# Mutational analysis of a minibinder against SixA

The target is the phosphohistidine phosphatase SixA from a Micrarchaeota archaeon.

Target sequence: MEIYLVQHGEAKPEEEDTERPLSPRGMKETSDIAKKLSFVIQRIPNKIFHSPKLRARQTAEILAKSLNCKTGEIEGLKPLDDPSIIKDKLSSLDSSGTYFFVGHLPNLEKLSSLLLYGTSGKPFVAFRNSAPLCITHRDGTWKLKYYFLPELL

Starting binder sequence: MSEAERLRREVARLDRQIRDLKNELSILWDILAAEEEMENGSDSEEARKKRRQRRRKRARTEELKVQIRKLEKPFRRVEARLAEVESQ

Predicted complex (target, then binder):
Amino acid sequence: MEIYLVQHGEAKPEEEDTERPLSPRGMKETSDIAKKLSFVIQRIPNKIFHSPKLRARQTAEILAKSLNCKTGEIEGLKPLDDPSIIKDKLSSLDSSGTYFFVGHLPNLEKLSSLLLYGTSGKPFVAFRNSAPLCITHRDGTWKLKYYFLPELL
Amino acid sequence: MSEAERLRREVARLDRQIRDLKNELSILWDILAAEEEMENGSDSEEARKKRRQRRRKRARTEELKVQIRKLEKPFRRVEARLAEVESQ
């Protein structure tokens, strides 16, 4: 199994729009990353999951357009959700599949630590808006594969 | 190093600083919004402590907005100068 953990794109401040949609910069940055990622990714993702927040859904939809796959809302990706919620759901997914999870911090930090290190107590990945963290599972072990940073592209 | 190369490095440097500040702001807004949804109006010591922590986070967001604005002016100036130099 290969998964991508994605912090939603840059969103508008609440004072500008209470729904906090992606900003124009957030939409462009996510689109640019999605296009570049489509040249690197080896398989079409089985699904792009996202939190119920508008900014996460919009990020997932932009990714899905470039990666030719479908989106879906999933429980467990809200900022303060327990990372074990998503971890437990991974066992029901195709073990040879590729999945995206668009969410928020601190949830994604805790989830990455839980999968890679066995505990959610210490964050060690510096997440950036729209930048996907790729981790892979083989033989009972999760490993960091790459972190796709927009400023490096 | 040419003037164009120096300007490109400065644009990249300022863009990284602005991007880092905006990312911290995004994280704080997500946490603050989620904590507000969980707020139930309790007057427990734990609830009062969390409200104080949330006030500090909101203050940090205002600091970040100020810092971002301070960088945006020189960023736009350097960008404009680079465009001018590259059009020659």
């Amino acid at each position: 199994m290969e998964i991508y953990l994605v912090q939603h794109g840059e969103a508008k401040p609440e004072e500008e729009d209470t729904e906090r949609p992606l900003s124009p910069r957030g939409m462009k940055e996510t689109s640019d990353i999605a296009k570049k990622l489509s040249f690197v990714i080896q398989r079409i993702p089985n699904k792009i999951f996202h939190s119920p927040k508008l900014r996460a859904r919009q990020t997932a939809e932009i990714l899905a357009k470039s990666l030719n796959c479908k989106t879906g809302e999933i429980e467990g990706l809200k900022p303060l959700d327990d990372p074990s919620i998503i971890k437990d759901k991974l066992s029901s997914l195709d073990s040879s599949g590729t999945y995206f999870f668009v969410g928020h911090l601190p949830n994604l930090e805790k989830l990455s630590s839980l999968l890679l290190y066995g505990t959610s107590g210490k964050p060690f990945v510096a997440f950036r808006n729209s930048a996907p963290l790729c981790i892979t599972h083989r033989d009972g072990t999760w490993k960091l594969k790459y972190y796709f940073l927009p400023e490096l592209l | 190093m040419s003037e164009a190369e120096r300007l490109r490095r400065e644009v990249a440097r300022l863009d990284r600083q602005i991007r880092d500040l905006k990312n911290e702001l995004s994280i704080l807004w997500d946490i603050l919004a989620a904590e507000e949804e969980m707020e139930n109006g309790s007057d427990s010591e734990e609830a009062r402590k969390k409200r104080r922590q949330r006030r500090r986070k909101r203050a940090r967001t205002e600091e970040l907005k100020v810092q971002i604005r301070k960088l945006e002016k020189p960023f736009r100036r350097v960008e404009a100068r680079l465009a001018e130099v590259e059009s020659q």

All structures and binding outcomes described here are computational predictions rather than assay results.

## Trial 1: Ile27Thr/Glu45Ala

With Ile27Thr/Glu45Ala introduced, the binder's predicted affinity rises, and both mutations are retained. In the binder's first helix, the smaller, more polar Thr27 packs against target Leu105 as isoleucine did; position 45, in the second helix, stays off the interface. Binder Ser26 gains a hydrogen bond to target Arg20, while binder Asp30 loses its hold on target His8 and His104. This exchange does not clearly explain the gain.

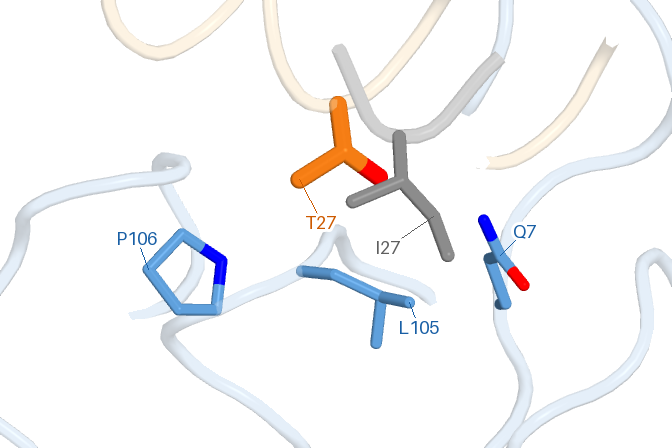
Ile27Thr near target Gln7, Leu105 and Pro106, with the old side chain gray, the new one orange and target residues blue. Throughout, dashed lines are the polar contacts of just the one model drawn; the text follows the consensus of the predictions, so the two can differ.

## Trial 2: Trp29Thr/Arg55Glu/Arg56Ala/Lys57Arg

The Trp29Thr/Arg55Glu/Arg56Ala/Lys57Arg variant's affinity is estimated to be close to that of the best design so far, which stays unchanged. Binder Trp29 rests on target Pro13, whereas threonine only grazes target Glu14 and Arg20. The other mutations, in the second helix, make no lasting contact. The large indole ring therefore seems dispensable.

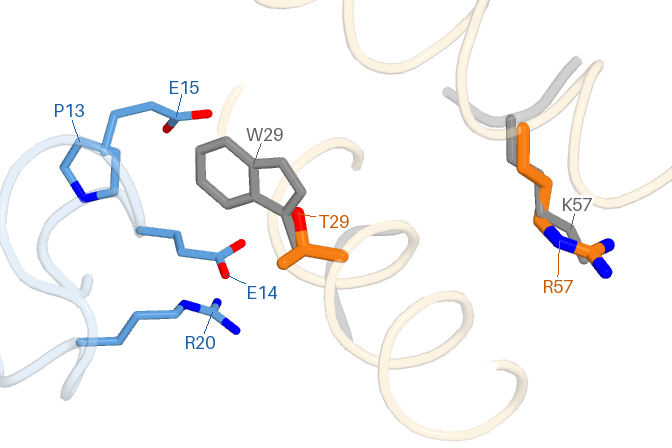
Trp29Thr and Lys57Arg, with target Pro13, Glu14, Glu15 and Arg20.

## Trial 3: Ala34Pro/Lys65Leu

When Ala34Pro/Lys65Leu is introduced, predicted binding declines sharply, and the pair is discarded. No reliable complex is obtained. Proline may distort the first helix where Ala34 meets target Leu80, and leucine cannot replace the salt bridge from Lys65, in the second helix, to target Glu15.

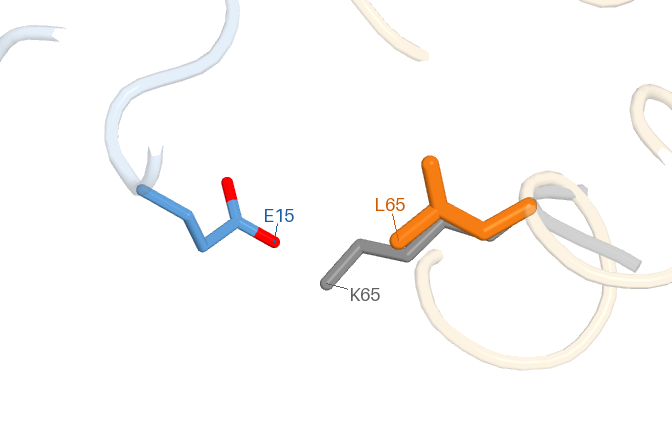
Lys65Leu beside target Glu15.

## Trial 4: Asp15Phe/Arg19His

In essence, Asp15Phe/Arg19His pushes predicted binding downward and is not retained. In the first helix, Phe15 only brushes target Arg25 and Glu29, forfeiting the aspartate's salt bridge to Arg25. His19 keeps the arginine's packing on target Arg128 and adds a hydrogen bond to it, but loses the salt bridge to target Glu151. The lost charge pairs may outweigh gains elsewhere, such as binder Asp30 returning to target His104.

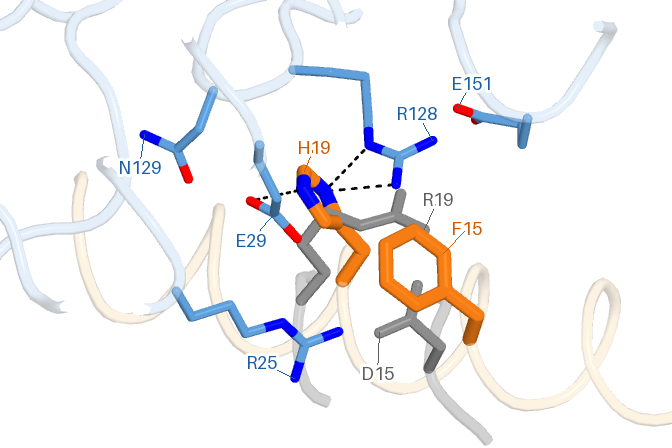
Arg19His and Asp15Phe among target Arg25, Glu29, Arg128, Asn129 and Glu151.

## Trial 5: Asp15Thr/Lys65Tyr

With Asp15Thr/Lys65Tyr introduced, modelled affinity falls steeply, and the variant, which cannot be placed with confidence, is dropped. Both replacements are polar but neutral. Neither can reproduce the original salt bridges, to target Arg25 and Glu15 respectively, which suggests that polarity alone is insufficient at one or both sites.

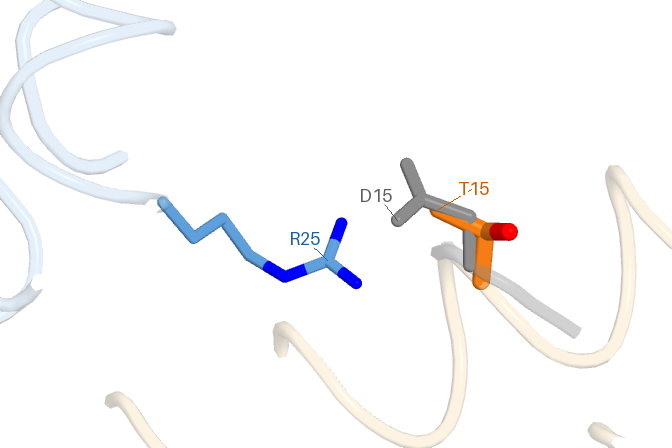
Asp15Thr beside target Arg25.

## Trial 6: Trp29Leu/Asp30Ser

The Trp29Leu/Asp30Ser variant's affinity is estimated to be far below that of the best design so far, and it is set aside. Its binding mode is uncertain. Binder Asp30 normally forms salt bridges with target Arg20 and Arg55 and packs against target Pro79. Since Trp29 proved replaceable in trial 2, loss of this carboxylate is the likelier cause.

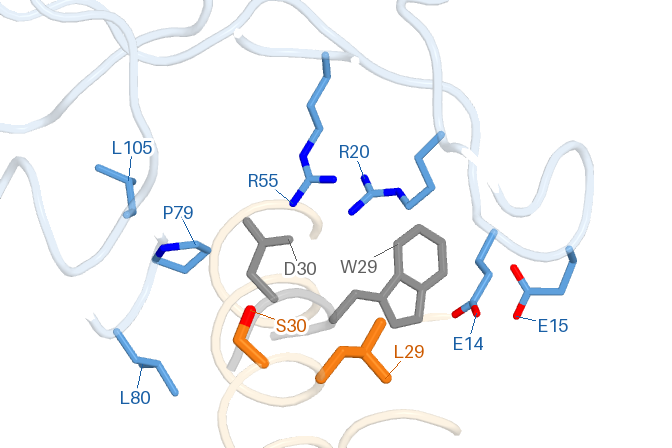
Asp30Ser and Trp29Leu, with target Glu14, Glu15, Arg20, Arg55, Pro79, Leu80 and Leu105.

## Trial 7: Asp15Ala/Asp30Asn

When Asp15Ala/Asp30Asn is introduced, computed binding declines severely, and neither mutation is kept. No dependable complex emerges. Asparagine has nearly the shape of aspartate but lacks the charge that suits target Arg20 and Arg55. Alanine also gives up the pairing with target Arg25, so the two effects cannot be separated.

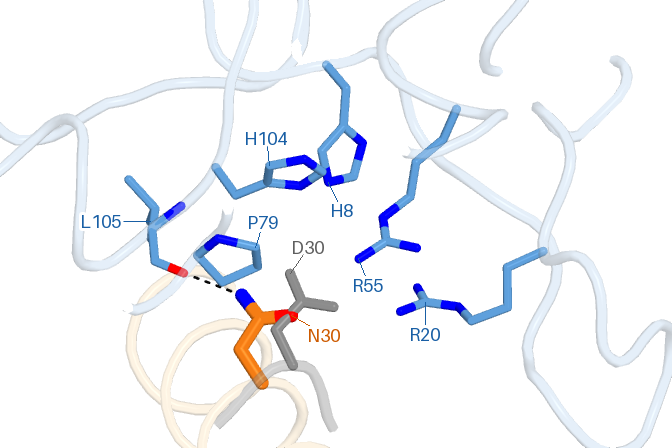
Asp30Asn among target His8, Arg20, Arg55, Pro79, His104 and Leu105.

## Trial 8: Asn23Lys/Lys65Gln

Overall, Asn23Lys/Lys65Gln drives predicted binding far downward and is discarded. The binder's placement becomes unreliable. In the first helix, Asn23 hydrogen bonds to target Gln7 and the backbone of target Phe127, an arrangement that a long, charged lysine probably cannot match. Gln65 also lacks the charge that pairs with target Glu15.

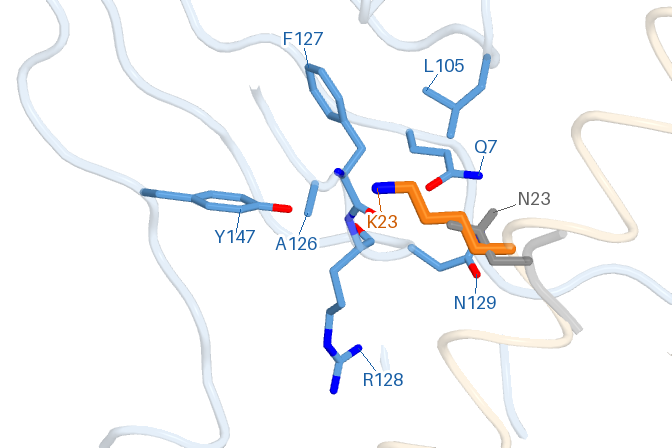
Asn23Lys, laid onto the earlier design's pose, near target Gln7, Leu105, Phe127, Arg128 and Asn129.

## Trial 9: Ile18Leu/Thr27Phe

With Ile18Leu/Thr27Phe introduced, expected affinity falls, and the pair is not adopted. Binder position 18 loses only a marginal contact with target Arg25. Phe27 extends the threonine's packing from target Leu105 to Pro106, yet binder Asn23 loses its hydrogen bond to the backbone of target Phe127. The bulky ring may shift the helix at the expense of this bond.

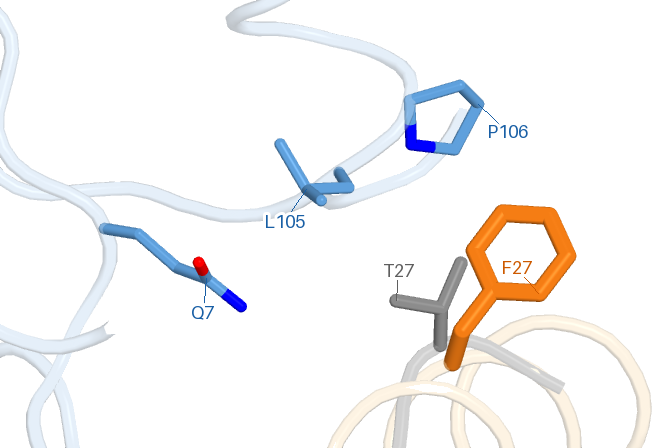
Thr27Phe beside target Gln7, Leu105 and Pro106.

## Trial 10: Arg16Gly/Trp29Thr/Glu39Asp/Arg77Ala

The Arg16Gly/Trp29Thr/Glu39Asp/Arg77Ala variant's affinity is estimated to be higher than that of the best design so far, which it replaces. Binder Thr29 packs against target Arg20, exchanging the tryptophan's contact with target Pro13. Positions 16 (first helix), 39 (loop) and 77 (second helix) make no persistent contact. Because Trp29Thr also appeared in trial 2 without benefit, it cannot be credited alone.

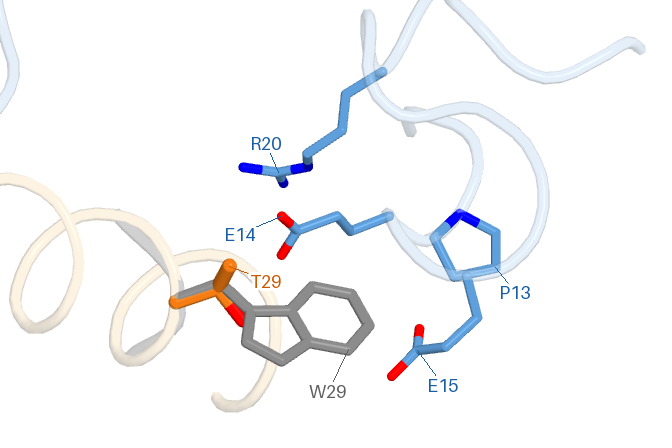
Trp29Thr with target Pro13, Glu14, Glu15 and Arg20.

## Trial 11: Asn23Leu/Ile31Phe

When Asn23Leu/Ile31Phe is introduced, modelled binding declines, and the variant is dropped. Binder Leu23 packs against target Gln7 and Leu105 but cannot make the asparagine's hydrogen bonds. Further along the helix, Phe31 contacts target Leu80 in place of the isoleucine's partner, Pro106. The new packing apparently fails to compensate for what is lost.

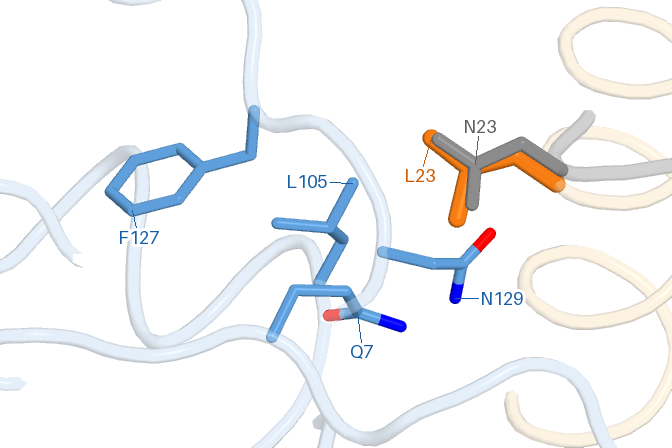
Asn23Leu among target Gln7, Leu105, Phe127 and Asn129.

## Trial 12: Arg19Leu/Asp30Ser

In essence, Arg19Leu/Asp30Ser pushes computed binding strongly downward and is not retained. Binder Leu19 packs on target Arg25, abandoning target Arg128 and Glu151. Ser30 still meets target Pro79, Arg20 and Arg55, but neutral hydrogen bonds replace the salt bridges. This suggests that the arginines favor a negative charge, although Leu19 may share responsibility.

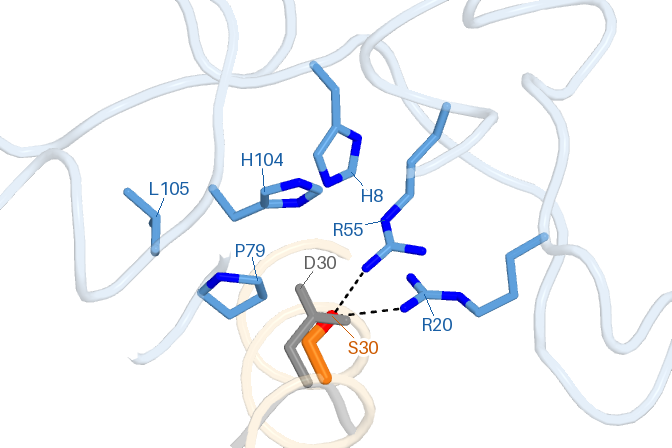
Asp30Ser among target His8, Arg20, Arg55, Pro79, His104 and Leu105.

## Trial 13: Arg13Leu/Ser26Asp/Arg58Ile/Lys65Glu

With Arg13Leu/Ser26Asp/Arg58Ile/Lys65Glu introduced, predicted affinity falls, and the set is discarded. Binder positions 13 and 58 remain off the interface. Asp26 turns the serine's hydrogen bond with target Arg20 into a salt bridge and adds a hydrogen bond to target His8. Glu65, however, sets a negative charge beside target Glu15, and this repulsion may mask any benefit.

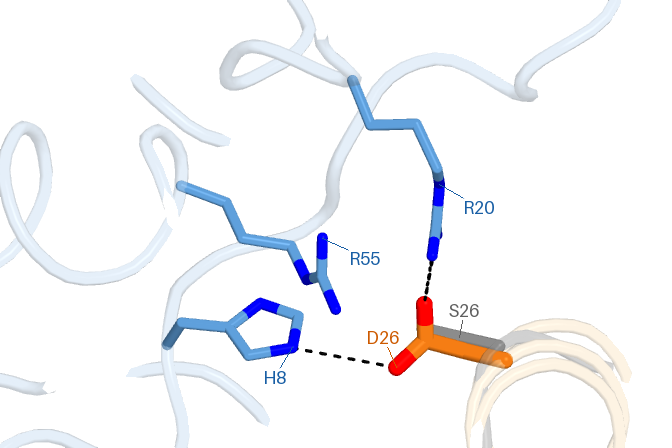
Ser26Asp with target His8, Arg20 and Arg55.

## Trial 14: Lys22Thr/Asp30Val

The Lys22Thr/Asp30Val variant's affinity is estimated to be much lower than that of the best design so far, which stands. The complex cannot be modelled reliably. Threonine removes the charge with which Lys22, in the first helix, pairs with target Glu10, while nonpolar valine offers no counter-charge to target Arg20 and Arg55.

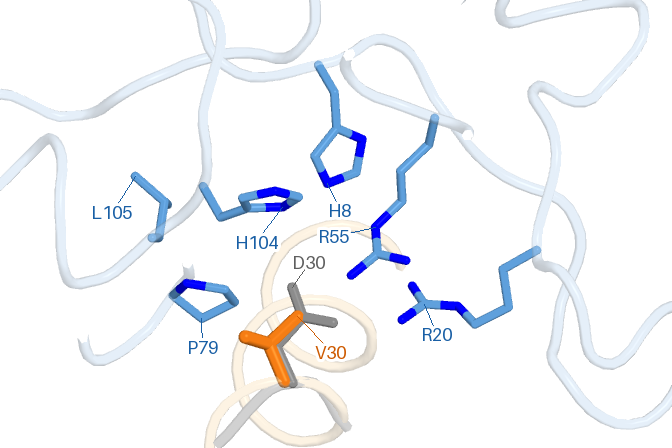
Asp30Val, laid onto the earlier design's pose, near target His8, Arg20, Arg55, Pro79, His104 and Leu105.

## Trial 15: Asp15Tyr/Arg19Trp

When Asp15Tyr/Arg19Trp is introduced, expected binding declines sharply, and neither mutation is kept. Binder Tyr15 packs against and hydrogen bonds to target Arg128, while Trp19 lies against target Phe127 and Arg128. The salt bridges to target Arg25 and Glu151 disappear, and aromatic contact seems a poor substitute.

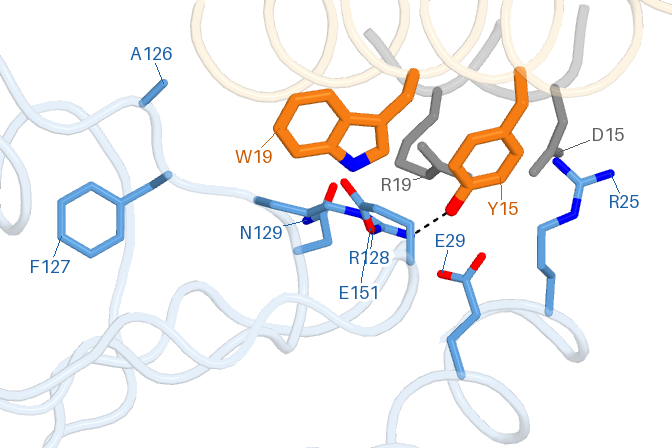
Arg19Trp and Asp15Tyr among target Arg25, Glu29, Phe127, Arg128 and Glu151.

## Trial 16: Leu25Arg/Ala33His

Overall, Leu25Arg/Ala33His pushes predicted binding upward, and both mutations are carried forward. Neither original first-helix residue engages the target consistently. Binder Arg25 now forms a salt bridge with target Glu15, and His33 hydrogen bonds to target Glu14. These long or polar side chains plausibly help by complementing the acidic patch, though their separate contributions are unknown.

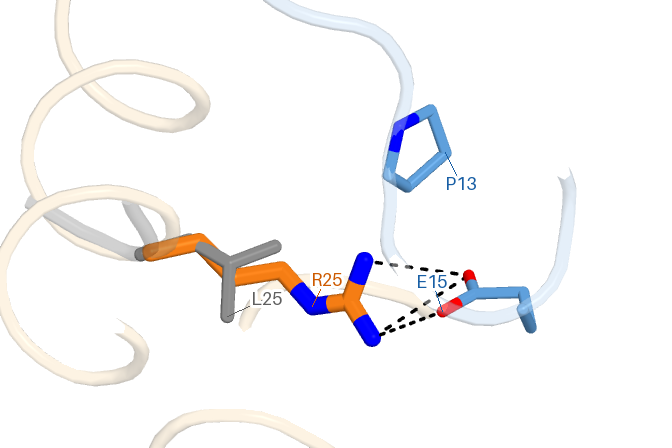
Leu25Arg beside target Pro13 and Glu15.

## Trial 17: Arg19Ala/Ala47Gly

With Arg19Ala/Ala47Gly introduced, modelled affinity holds steady, and the pair is not adopted. Binder Ala19 merely skims target Arg25, position 47 remains off the interface, and binder Met38 loses contact with target Leu80. Arg19 pairs with target Glu151 and packs on Arg128, but also lies near the positive charges of target Arg25 and Arg128, so its attractions and repulsions may cancel. This points toward positions 15 and 30 in the losses of trials 4, 12 and 15, without excluding a cost from the larger replacements at 19.

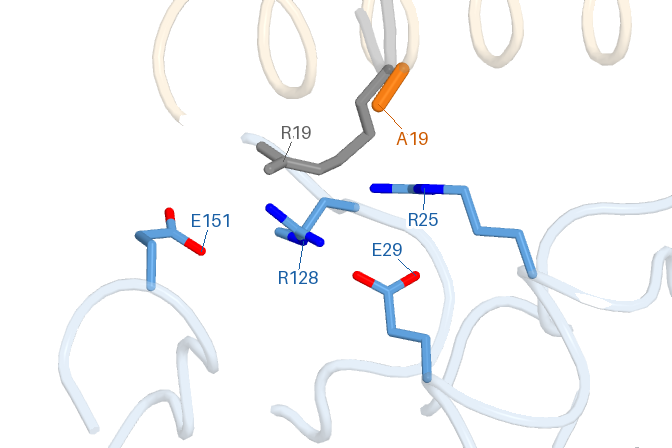
Arg19Ala with target Arg25, Glu29, Arg128 and Glu151.

## The final design

The best design overall comes from trial 16 and combines the mutations of trials 1, 10 and 16. It is predicted to bind far better than the starting design, with a confidently modelled interface.

Final binder sequence: MSEAERLRREVARLDGQIRDLKNERSTLTDILHAEEEMDNGSDSAEARKKRRQRRRKRARTEELKVQIRKLEKPFRAVEARLAEVESQ

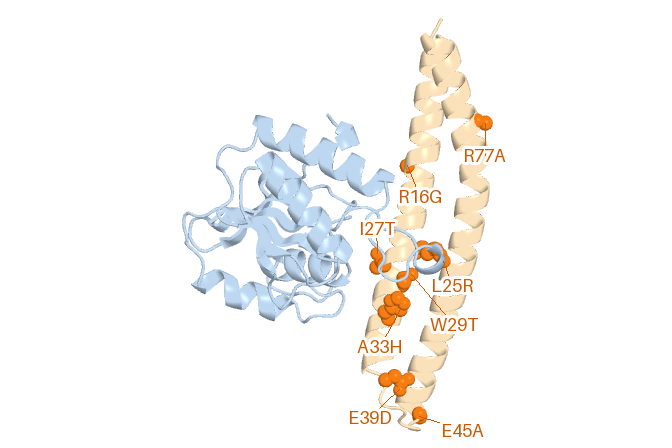
The final complex, with the target pale blue, the binder pale orange and side chains that differ from the start as orange spheres.

## What SixA favors in a binder

The predictions favor complementary charges, carried mainly on the binder's first helix. The strongest case is for aspartate at binder position 30, facing target Arg20 and Arg55, since every variant lacking it fares much worse. They also favor Asp15 opposite target Arg25, Lys65 opposite target Glu15 and, on thinner evidence, Lys22 opposite target Glu10. Arg25 and His33 on the binder together suit target Glu15 and Glu14. Because mutations always come in combination, each assignment remains an inference.

Between the charges, the models prefer compact binder side chains: Asn23 for hydrogen bonding to target Gln7 and the Phe127 backbone, Ser26 and Thr29 beside target Arg20, and Thr27, Ile31 and Ala34 against target Leu105, Pro106 and Leu80, respectively. Binder position 19 tolerates alanine. The predictions argue against neutralizing Asp15 or Asp30, neutralizing or reversing Lys65, replacing Asn23, placing proline at 34, and adding aromatic bulk at 15, 19, 27 or 31.